The target is a YbaB/EbfC DNA-binding family protein from Mycobacteriaceae: MDIPLHPAVVAEMARGQQFLERIRSARRNLEQLRVTVSCPDGDNTLVFDGDGMIVEASFAADLFDRYPGDKLSELLLAMSEEGYSQVSQHVSAQVAAVVEQR

The starting binder is a nanobody (VHH): QVQLVESGGALVQPGGSLRLSCAASGFTFSSYVMRWYRQAPGKEREWVAGITAARRFTKYEDSVKGRFTISRDDARNTVYLQMNSLKPEDTAVYYCAKNDNQNPRGGYYYWGQGTQVTVSS

Predicted complex (target, then binder):
Amino acid sequence: MDIPLHPAVVAEMARGQQFLERIRSARRNLEQLRVTVSCPDGDNTLVFDGDGMIVEASFAADLFDRYPGDKLSELLLAMSEEGYSQVSQHVSAQVAAVVEQR
Amino acid sequence: QVQLVESGGALVQPGGSLRLSCAASGFTFSSYVMRWYRQAPGKEREWVAGITAARRFTKYEDSVKGRFTISRDDARNTVYLQMNSLKPEDTAVYYCAKNDNQNPRGGYYYWGQGTQVTVSS
């Protein structure tokens, strides 16, 4: 047995469904997010996921020769800060897409 | 869409100086390492210098160390290459580059159109 709903109620239900779908889409995008950062010459990389976790690292065999001691520490910090900054931008864009209305 | 526009290339005598600029748009410039490459006639494009966004960590190809300086102005979305003591072997088209951070292999770049530097007497 069907009872016809008022058009305003139907419109409100549709807006709710669209909002939930935007949330689901943002979650999928962030779960699949991979951000790659690299050193100035490109030979050494780190990959971050949507949670800001390092999920992959690739270092050249001559890493310690090119970046001895304190230079390696500074490089890793710079790459980590870049990675977190880029992940944060993607997260902010997904949040904006969820809350944006026409 | 990412755009990179190089400028400042010119004909200059050996020992001279030039400052190249690369104006960037279409991405958050302050979050990305920026690099300069060059391509001489008949040669493959080669890396020249790079500067990280965080901490401004710089690195140079050996043949330009002490002569070239990479810098960036995040407020103007611009990366610079100051080139001093120019030599004929520095003759090339110079490109700035941005990583495609969505490729985990790290091999893809966005490029500008390049700016010609010619060092001859």

The site combines a target strand (V35 to S38), the following loop (C39 to G42) and a largely helical surface from R66 to H90. In the starting complex, the binder's CDR1 residues T28, S31 and Y32 meet target S85, Q86 and Q89, while binder R35 and framework W47 engage the loop at target P40. CDR2 covers that proline and the stretch from target Y67 to E82, and N101 of CDR3 pairs its backbone with that of target T36.

Numbering is sequential along each chain and follows no antibody scheme. All mutations are in the binder, and each candidate is built from and compared with the running best. The structures and the effects on binding are computed, not measured.

The first candidate carries R55W in CDR2, and its predicted affinity is lower. The arginine lies against target L77, A78 and E81 and forms a salt bridge with E81. Tryptophan still covers L77 and A78 but offers the glutamate only a neutral hydrogen bond, which suggests that the charge pairing is worth more here than an aromatic surface.

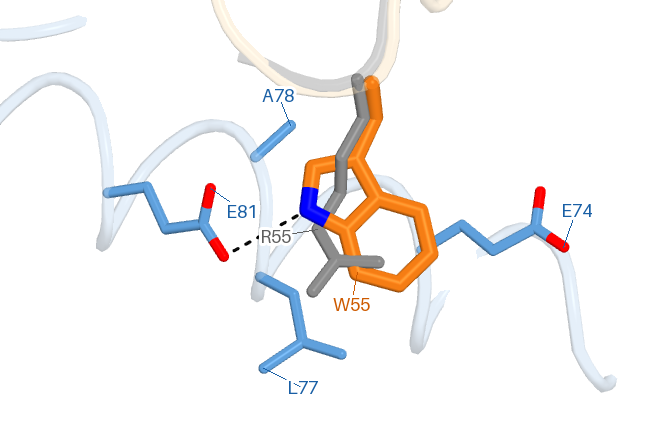
R55W is shown with target E74, L77, A78 and E81, with the old side chain in gray, the new one in orange and target residues in blue. Each close-up shows one of several predicted models, with close polar atoms joined by dashes; some don't hold up in repeat predictions, and the text doesn't count them.

Y32T, in CDR1, leaves predicted affinity about the same. The tyrosine ring rests on target Q86, whereas the shorter threonine only grazes E82 and Q86. New contacts elsewhere, including binder F57 with target L75 and binder K59 with target R66, may offset the loss. The starting design remains the running best.

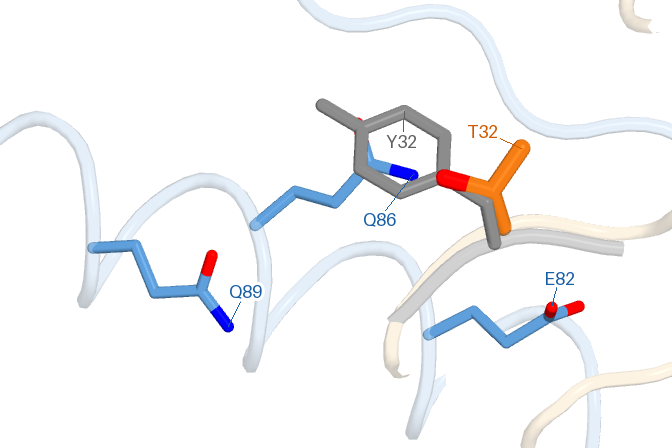
Y32T is shown beside target E82, Q86 and Q89.

With Y32F and R35H together in CDR1, predicted affinity is much lower. The pair removes the hydroxyl from the ring that meets target Q86 and replaces an arginine that hydrogen-bonds to target S38 and the backbone of C39 and P40. The candidate cannot be placed reliably on the target, so its contacts are unknown and the effects of the two mutations cannot be separated.

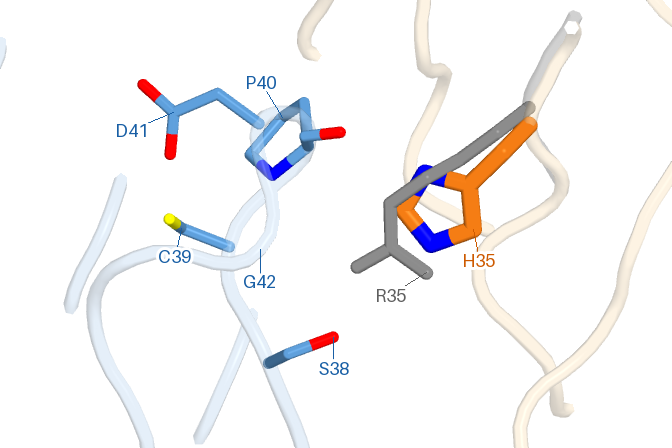
R35H is shown with target residues S38 to G42.

Combining R55H in CDR2 with N99H in CDR3 lowers predicted affinity. H55 preserves the packing against target L77, A78 and E81, but a hydrogen bond replaces the salt bridge, as expected of a mostly uncharged side chain. Binder position 99 stays at the margin of the target strand. The result resembles that of R55W, although N99H may contribute.

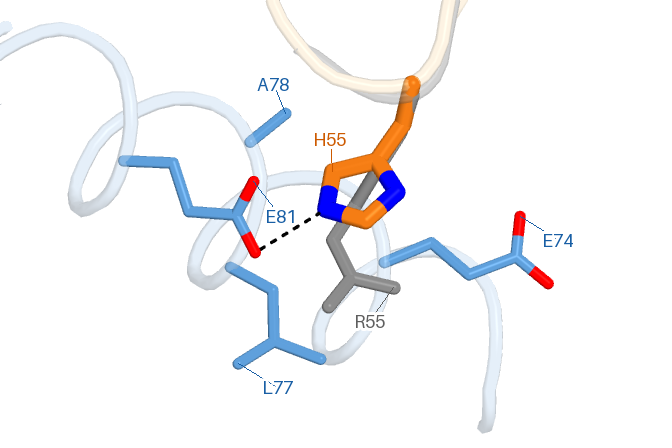
R55H is shown against target E74, L77, A78 and E81.

Predicted affinity is higher with F57M in CDR2, and this candidate becomes the running best. Phenylalanine contacts target P40, Y67, K71 and E74; methionine keeps Y67 and E74 and gives up the others for L75. A flexible, nonpolar chain may fit this helical surface more easily than a rigid ring. The binder also gains a hydrogen bond from its A54 backbone to target E82, and packing between its N101 and target V35.

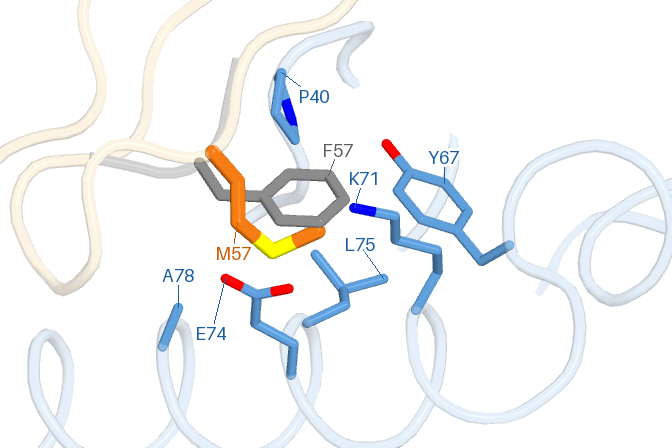
F57M is shown among target P40, Y67, K71, E74 and L75.

T28H in CDR1 with G50Y in CDR2 gives a much lower predicted affinity. In the running best, T28 hydrogen-bonds to and lies against target Q89, and binder G50 sits at the edge of target P40. No dependable binding arrangement emerges for the candidate. A tyrosine may crowd the target loop where glycine leaves room, but the loss of the threonine could also matter.

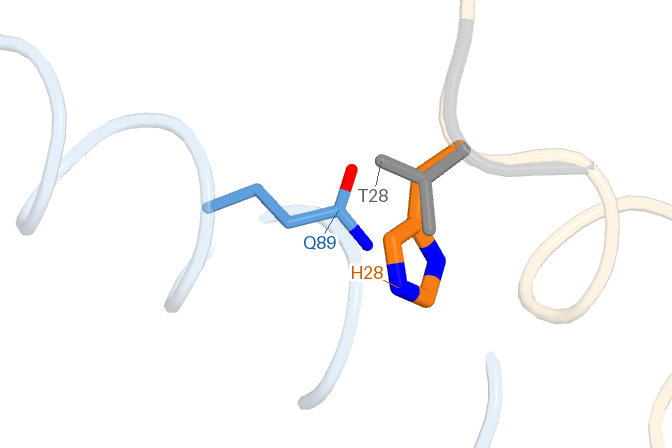
T28H is shown near target Q89, with the variant laid onto the earlier design's pose.

The CDR3 pair N101S and Q102L raises predicted affinity. Serine keeps the asparagine's backbone pairing with target T36 and its hydrogen bond to Q86, though not its contact with V35. Leucine replaces a hydrogen bond to target H90 with nonpolar packing against that residue. This may outweigh a few contacts lost elsewhere, but neither mutation is tested alone. Both join F57M in the running best.

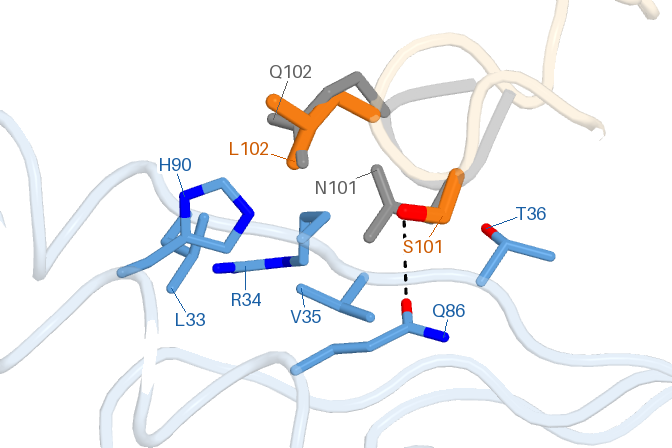
N101S and Q102L are shown with target L33 to T36, Q86 and H90.

For M57K with S101Q, predicted affinity is much lower. Lysine forms a salt bridge with target E74 but abandons the methionine's packing against Y67 and L75. Glutamine retains the backbone pairing with target T36 and loses the hydrogen bond to Q86. Either loss may be responsible, and the new charge pair evidently does not compensate.

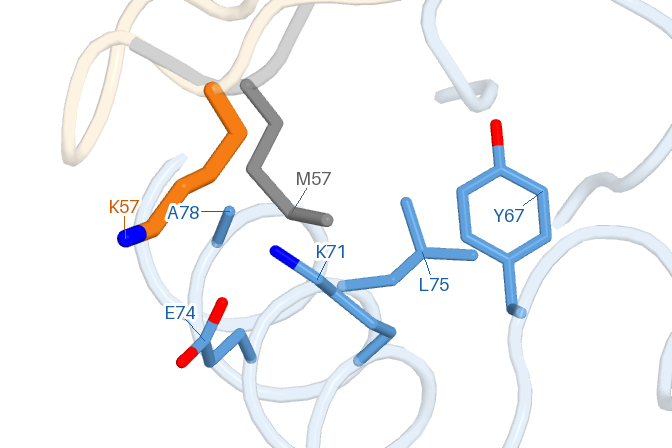
M57K is shown among target Y67, K71, E74 and L75.

V33T in CDR1, together with the reversion M57F, makes little difference to predicted affinity. Threonine adds a side-chain hydrogen bond to target E82 alongside the existing backbone bond, and phenylalanine spreads over target P40, Y67, K71, E74 and L75. Since methionine is favored in the earlier comparison, a gain at binder position 33 may be cancelling a loss at 57. The running best is unchanged.

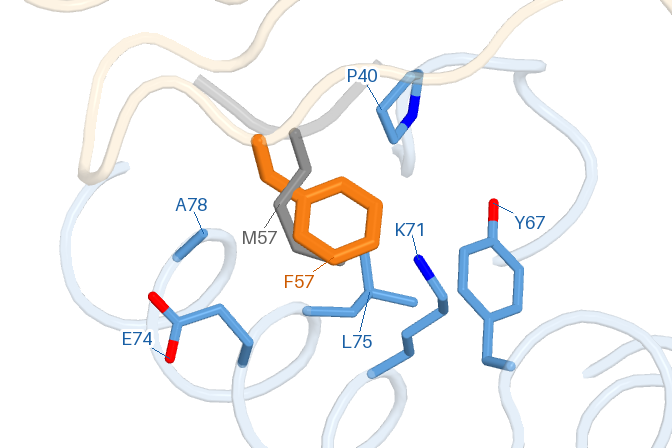
M57F is shown with target P40, Y67, K71, E74 and L75.

When M57F is paired with R55G, predicted affinity is much lower. Glycine makes no lasting contact in place of the arginine's packing against target E74, L77 and A78 and its salt bridge to E81. Binder A54 also loses its packing, and F57 rests only on target Y67 and K71. Binder R56 picks up a salt bridge to target E81, so a nearby positive charge appears insufficient without the surrounding fit.

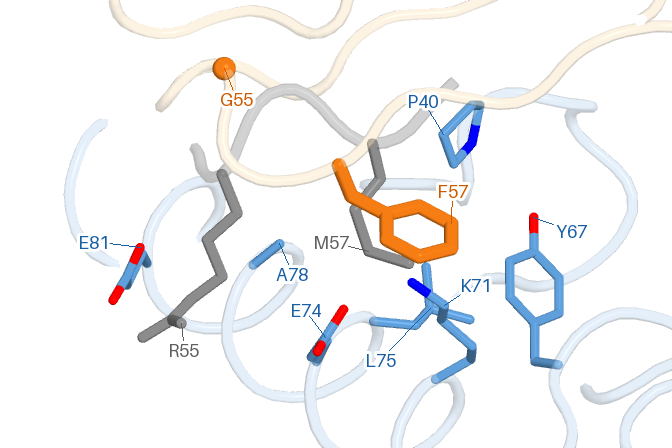
R55G and M57F are shown with target Y67, K71, E74, A78 and E81.

A54I, in CDR2, has no clear effect on predicted affinity and is not kept. Alanine touches target A78 and E81, and isoleucine only E81, while binder V33 and T52 gain packing against target E82 and A78, respectively. The larger side chain seems to redistribute contacts without improving the overall fit.

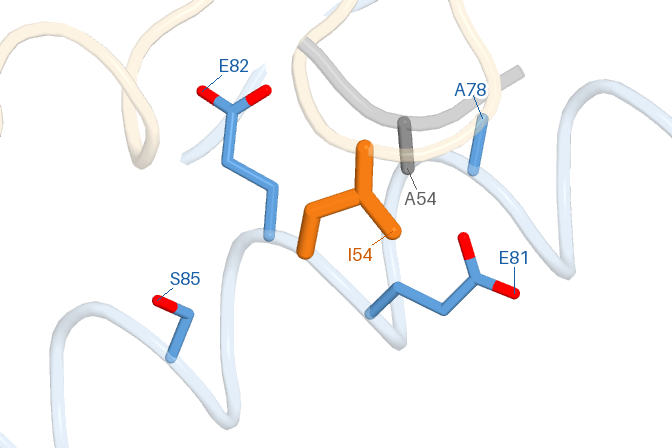
A54I is shown beside target A78, E81, E82 and S85.

Predicted affinity holds steady with T58S in CDR2 and N99F in CDR3. Neither threonine nor serine at position 58 engages the target consistently. Phenylalanine lies against target T36 and S38, where asparagine only skims T36, but covering these small polar residues with a ring brings no evident benefit. Neither mutation is carried forward.

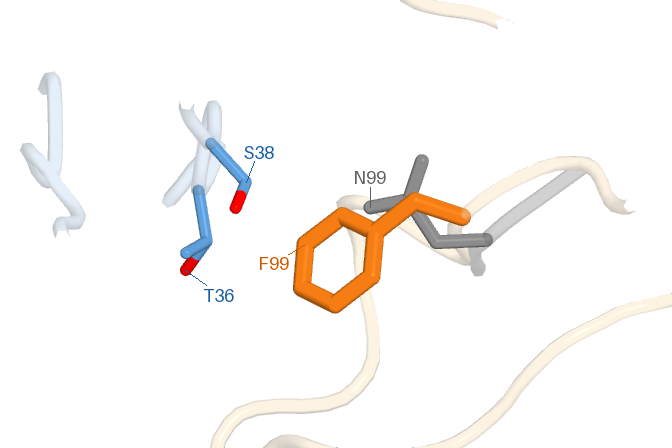
N99F is shown next to target T36 and S38.

The candidate carrying Y32K has lower predicted affinity. Lysine gives up the ring's packing against target Q86 and comes only loosely near E82, forming no salt bridge. The neighboring binder residue S31 also loses its hydrogen bond to target S85. Because threonine is tolerated here in the starting design, the cost may reflect this local disturbance or the added charge more than the missing ring.

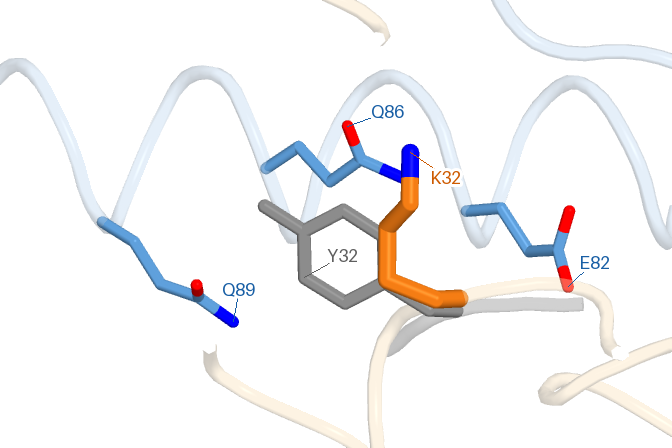
Y32K is shown with target E82, Q86 and Q89.

A54K with S101Y lowers predicted affinity sharply. Lysine loses the alanine's packing and scarcely reaches target E81. Tyrosine keeps the backbone pairing with target T36, lies against V37, E82 and Q86, and hydrogen-bonds to E82 instead of Q86. Binder R35 loses its bond to target S38. With several contacts gained, the size of the drop is not readily explained, although both this candidate and the one containing S101Q enlarge binder position 101.

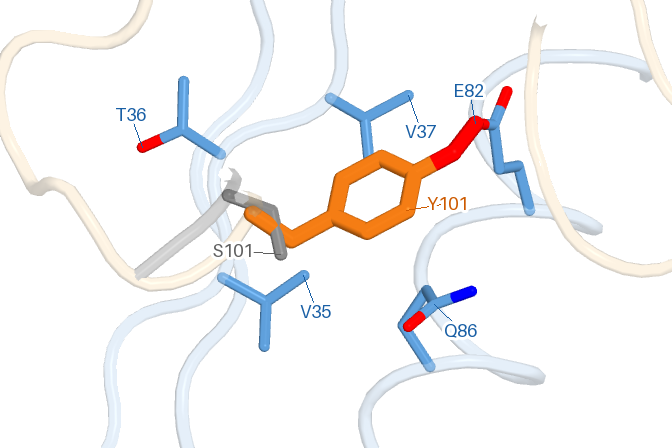
S101Y is shown among target V35, T36, V37, E82 and Q86.

With Y32Q and G50L, predicted affinity is much lower. The mutations remove the ring that meets target Q86 and put a branched side chain next to target P40, and the modelled complex is too uncertain to assign new contacts. The parallel with the G50Y candidate suggests crowding at the loop, though each comes with a second mutation.

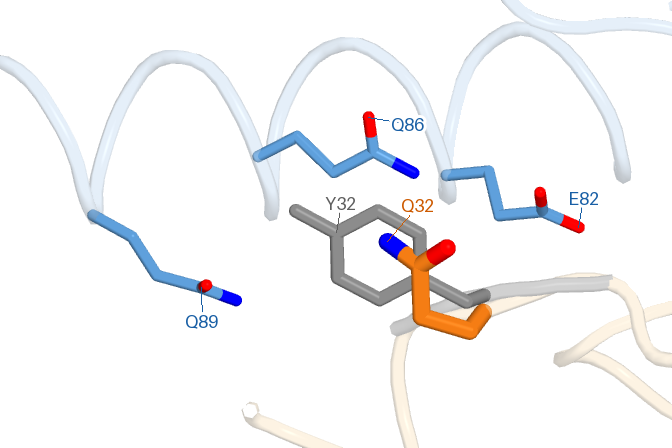
Y32Q is shown near target E82, Q86 and Q89, with the variant laid onto the earlier design's pose.

R35H on its own gives lower predicted affinity. The long arginine hydrogen-bonds to target S38 and the backbone of C39 and P40, whereas histidine bonds to and rests against P40 alone. The shorter side chain probably cannot span the junction of strand and loop, and gains elsewhere, such as binder K59 meeting target D41, do not make up the difference.

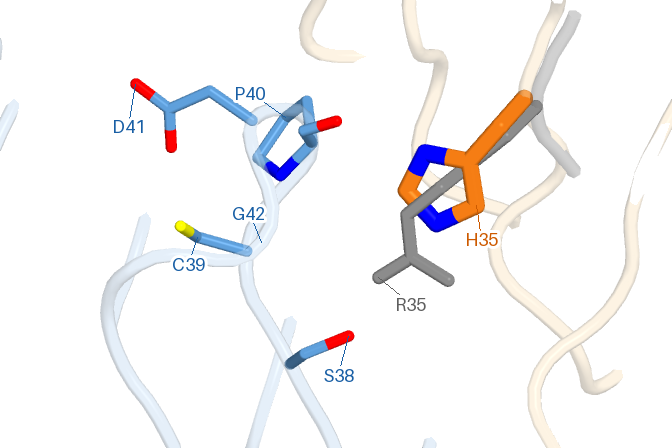
R35H is shown beside target S38, C39, P40, D41 and G42.

S31Y and R35I together leave predicted affinity essentially unchanged. Tyrosine exchanges the serine's hydrogen bonds to target S85 and Q89 for packing and keeps the backbone bond to Q86. Isoleucine merely brushes the loop, but new hydrogen bonds link binder G50 and Y109 to the backbone of target P40 and G42, respectively. The arginine is thus replaceable in this combination, perhaps because the loop is held in another way. The pair is not adopted.

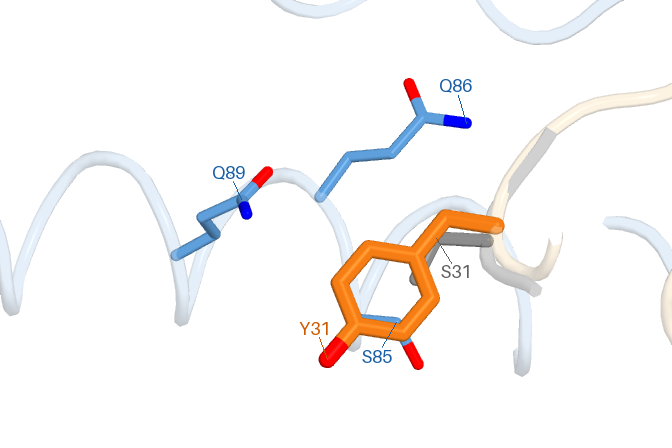
S31Y is shown against target S85, Q86 and Q89.

V33T combined with N99Q yields higher predicted affinity, and both enter the running best. Threonine again adds a side-chain hydrogen bond to target E82. Glutamine, one methylene longer than asparagine, reaches both the side chain and the backbone of target S38. Binder R35 shifts its bond to the backbone of that serine, and the backbone of binder N103 bonds to target T36. These additions plausibly satisfy more of the site's polar groups, though the share due to each mutation is unresolved.

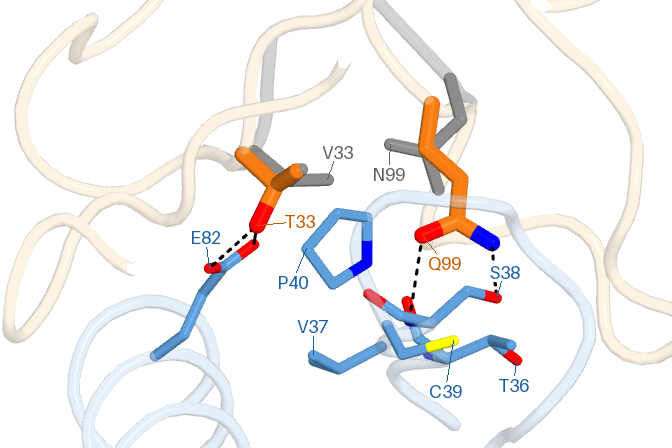
V33T and N99Q are shown with target T36 to P40 and E82.

G50D makes predicted affinity much lower. Aspartate presses against target P40 and hydrogen-bonds to the backbone of D41, more contact than glycine makes. However, binder R35 loses its bonds to the backbone of target S38 and P40, and binder W47 loses its bond to the same proline. The added side chain appears to disrupt the seating of the loop, and its negative charge may be unfavorable beside target D41.

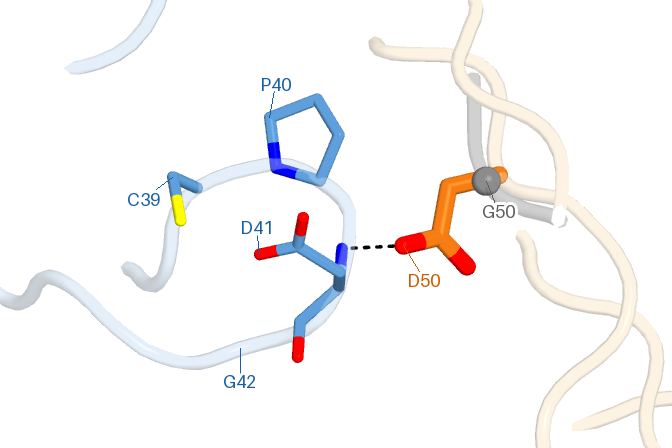
G50D is shown with target C39, P40, D41 and G42.

The best design overall carries V33T, F57M, N99Q, N101S and Q102L. Its predicted affinity is much higher than that of the start, and its interface is modelled with confidence.

Its sequence is: QVQLVESGGALVQPGGSLRLSCAASGFTFSSYTMRWYRQAPGKEREWVAGITAARRMTKYEDSVKGRFTISRDDARNTVYLQMNSLKPEDTAVYYCAKQDSLNPRGGYYYWGQGTQVTVSS

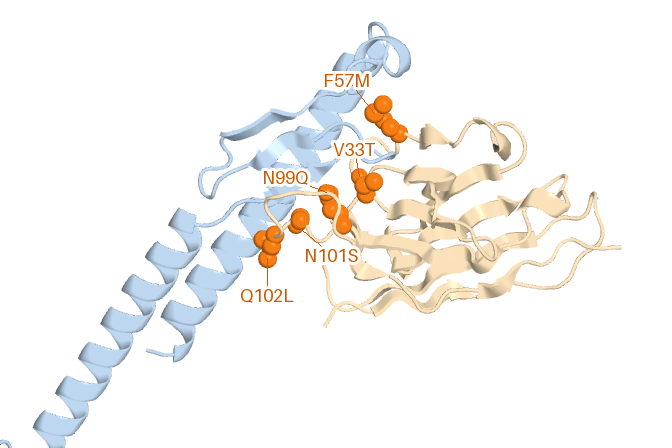
The whole final complex is shown with the target in pale blue, the binder in pale orange and the side chains that differ from the start as orange spheres.

On the helical surface of this target, the predictions favor a binder that combines charge pairing with nonpolar packing. Arginine at position 55 covers target L77 and A78 while pairing with E81, and methionine at 57 lies against target Y67, E74 and L75. Alanine suffices at binder position 54, with isoleucine tolerated. Further along, binder T28, S31, Y32 and L102 cover target S85, Q86, Q89 and H90, with some latitude at positions 31 and 32.

Around the strand and loop, the predictions favor hydrogen-bonding groups of suitable length. These are glutamine at 99 for target S38 and a small polar residue at 101 that keeps the backbone pairing with target T36 and the bond to Q86, supported by threonine at 33 for target E82. Binder R35 and W47 hold the backbone around target P40, and glycine at binder position 50 appears to leave that loop the room it needs.

The predictions disfavor replacing R55 with an uncharged residue, lysine at 32, histidine at 35 and aspartate at 50. On the less direct evidence of paired mutations, they also disfavor bulky residues at 50 and 101 and lysine at 54 or 57, even though acidic target residues lie close by.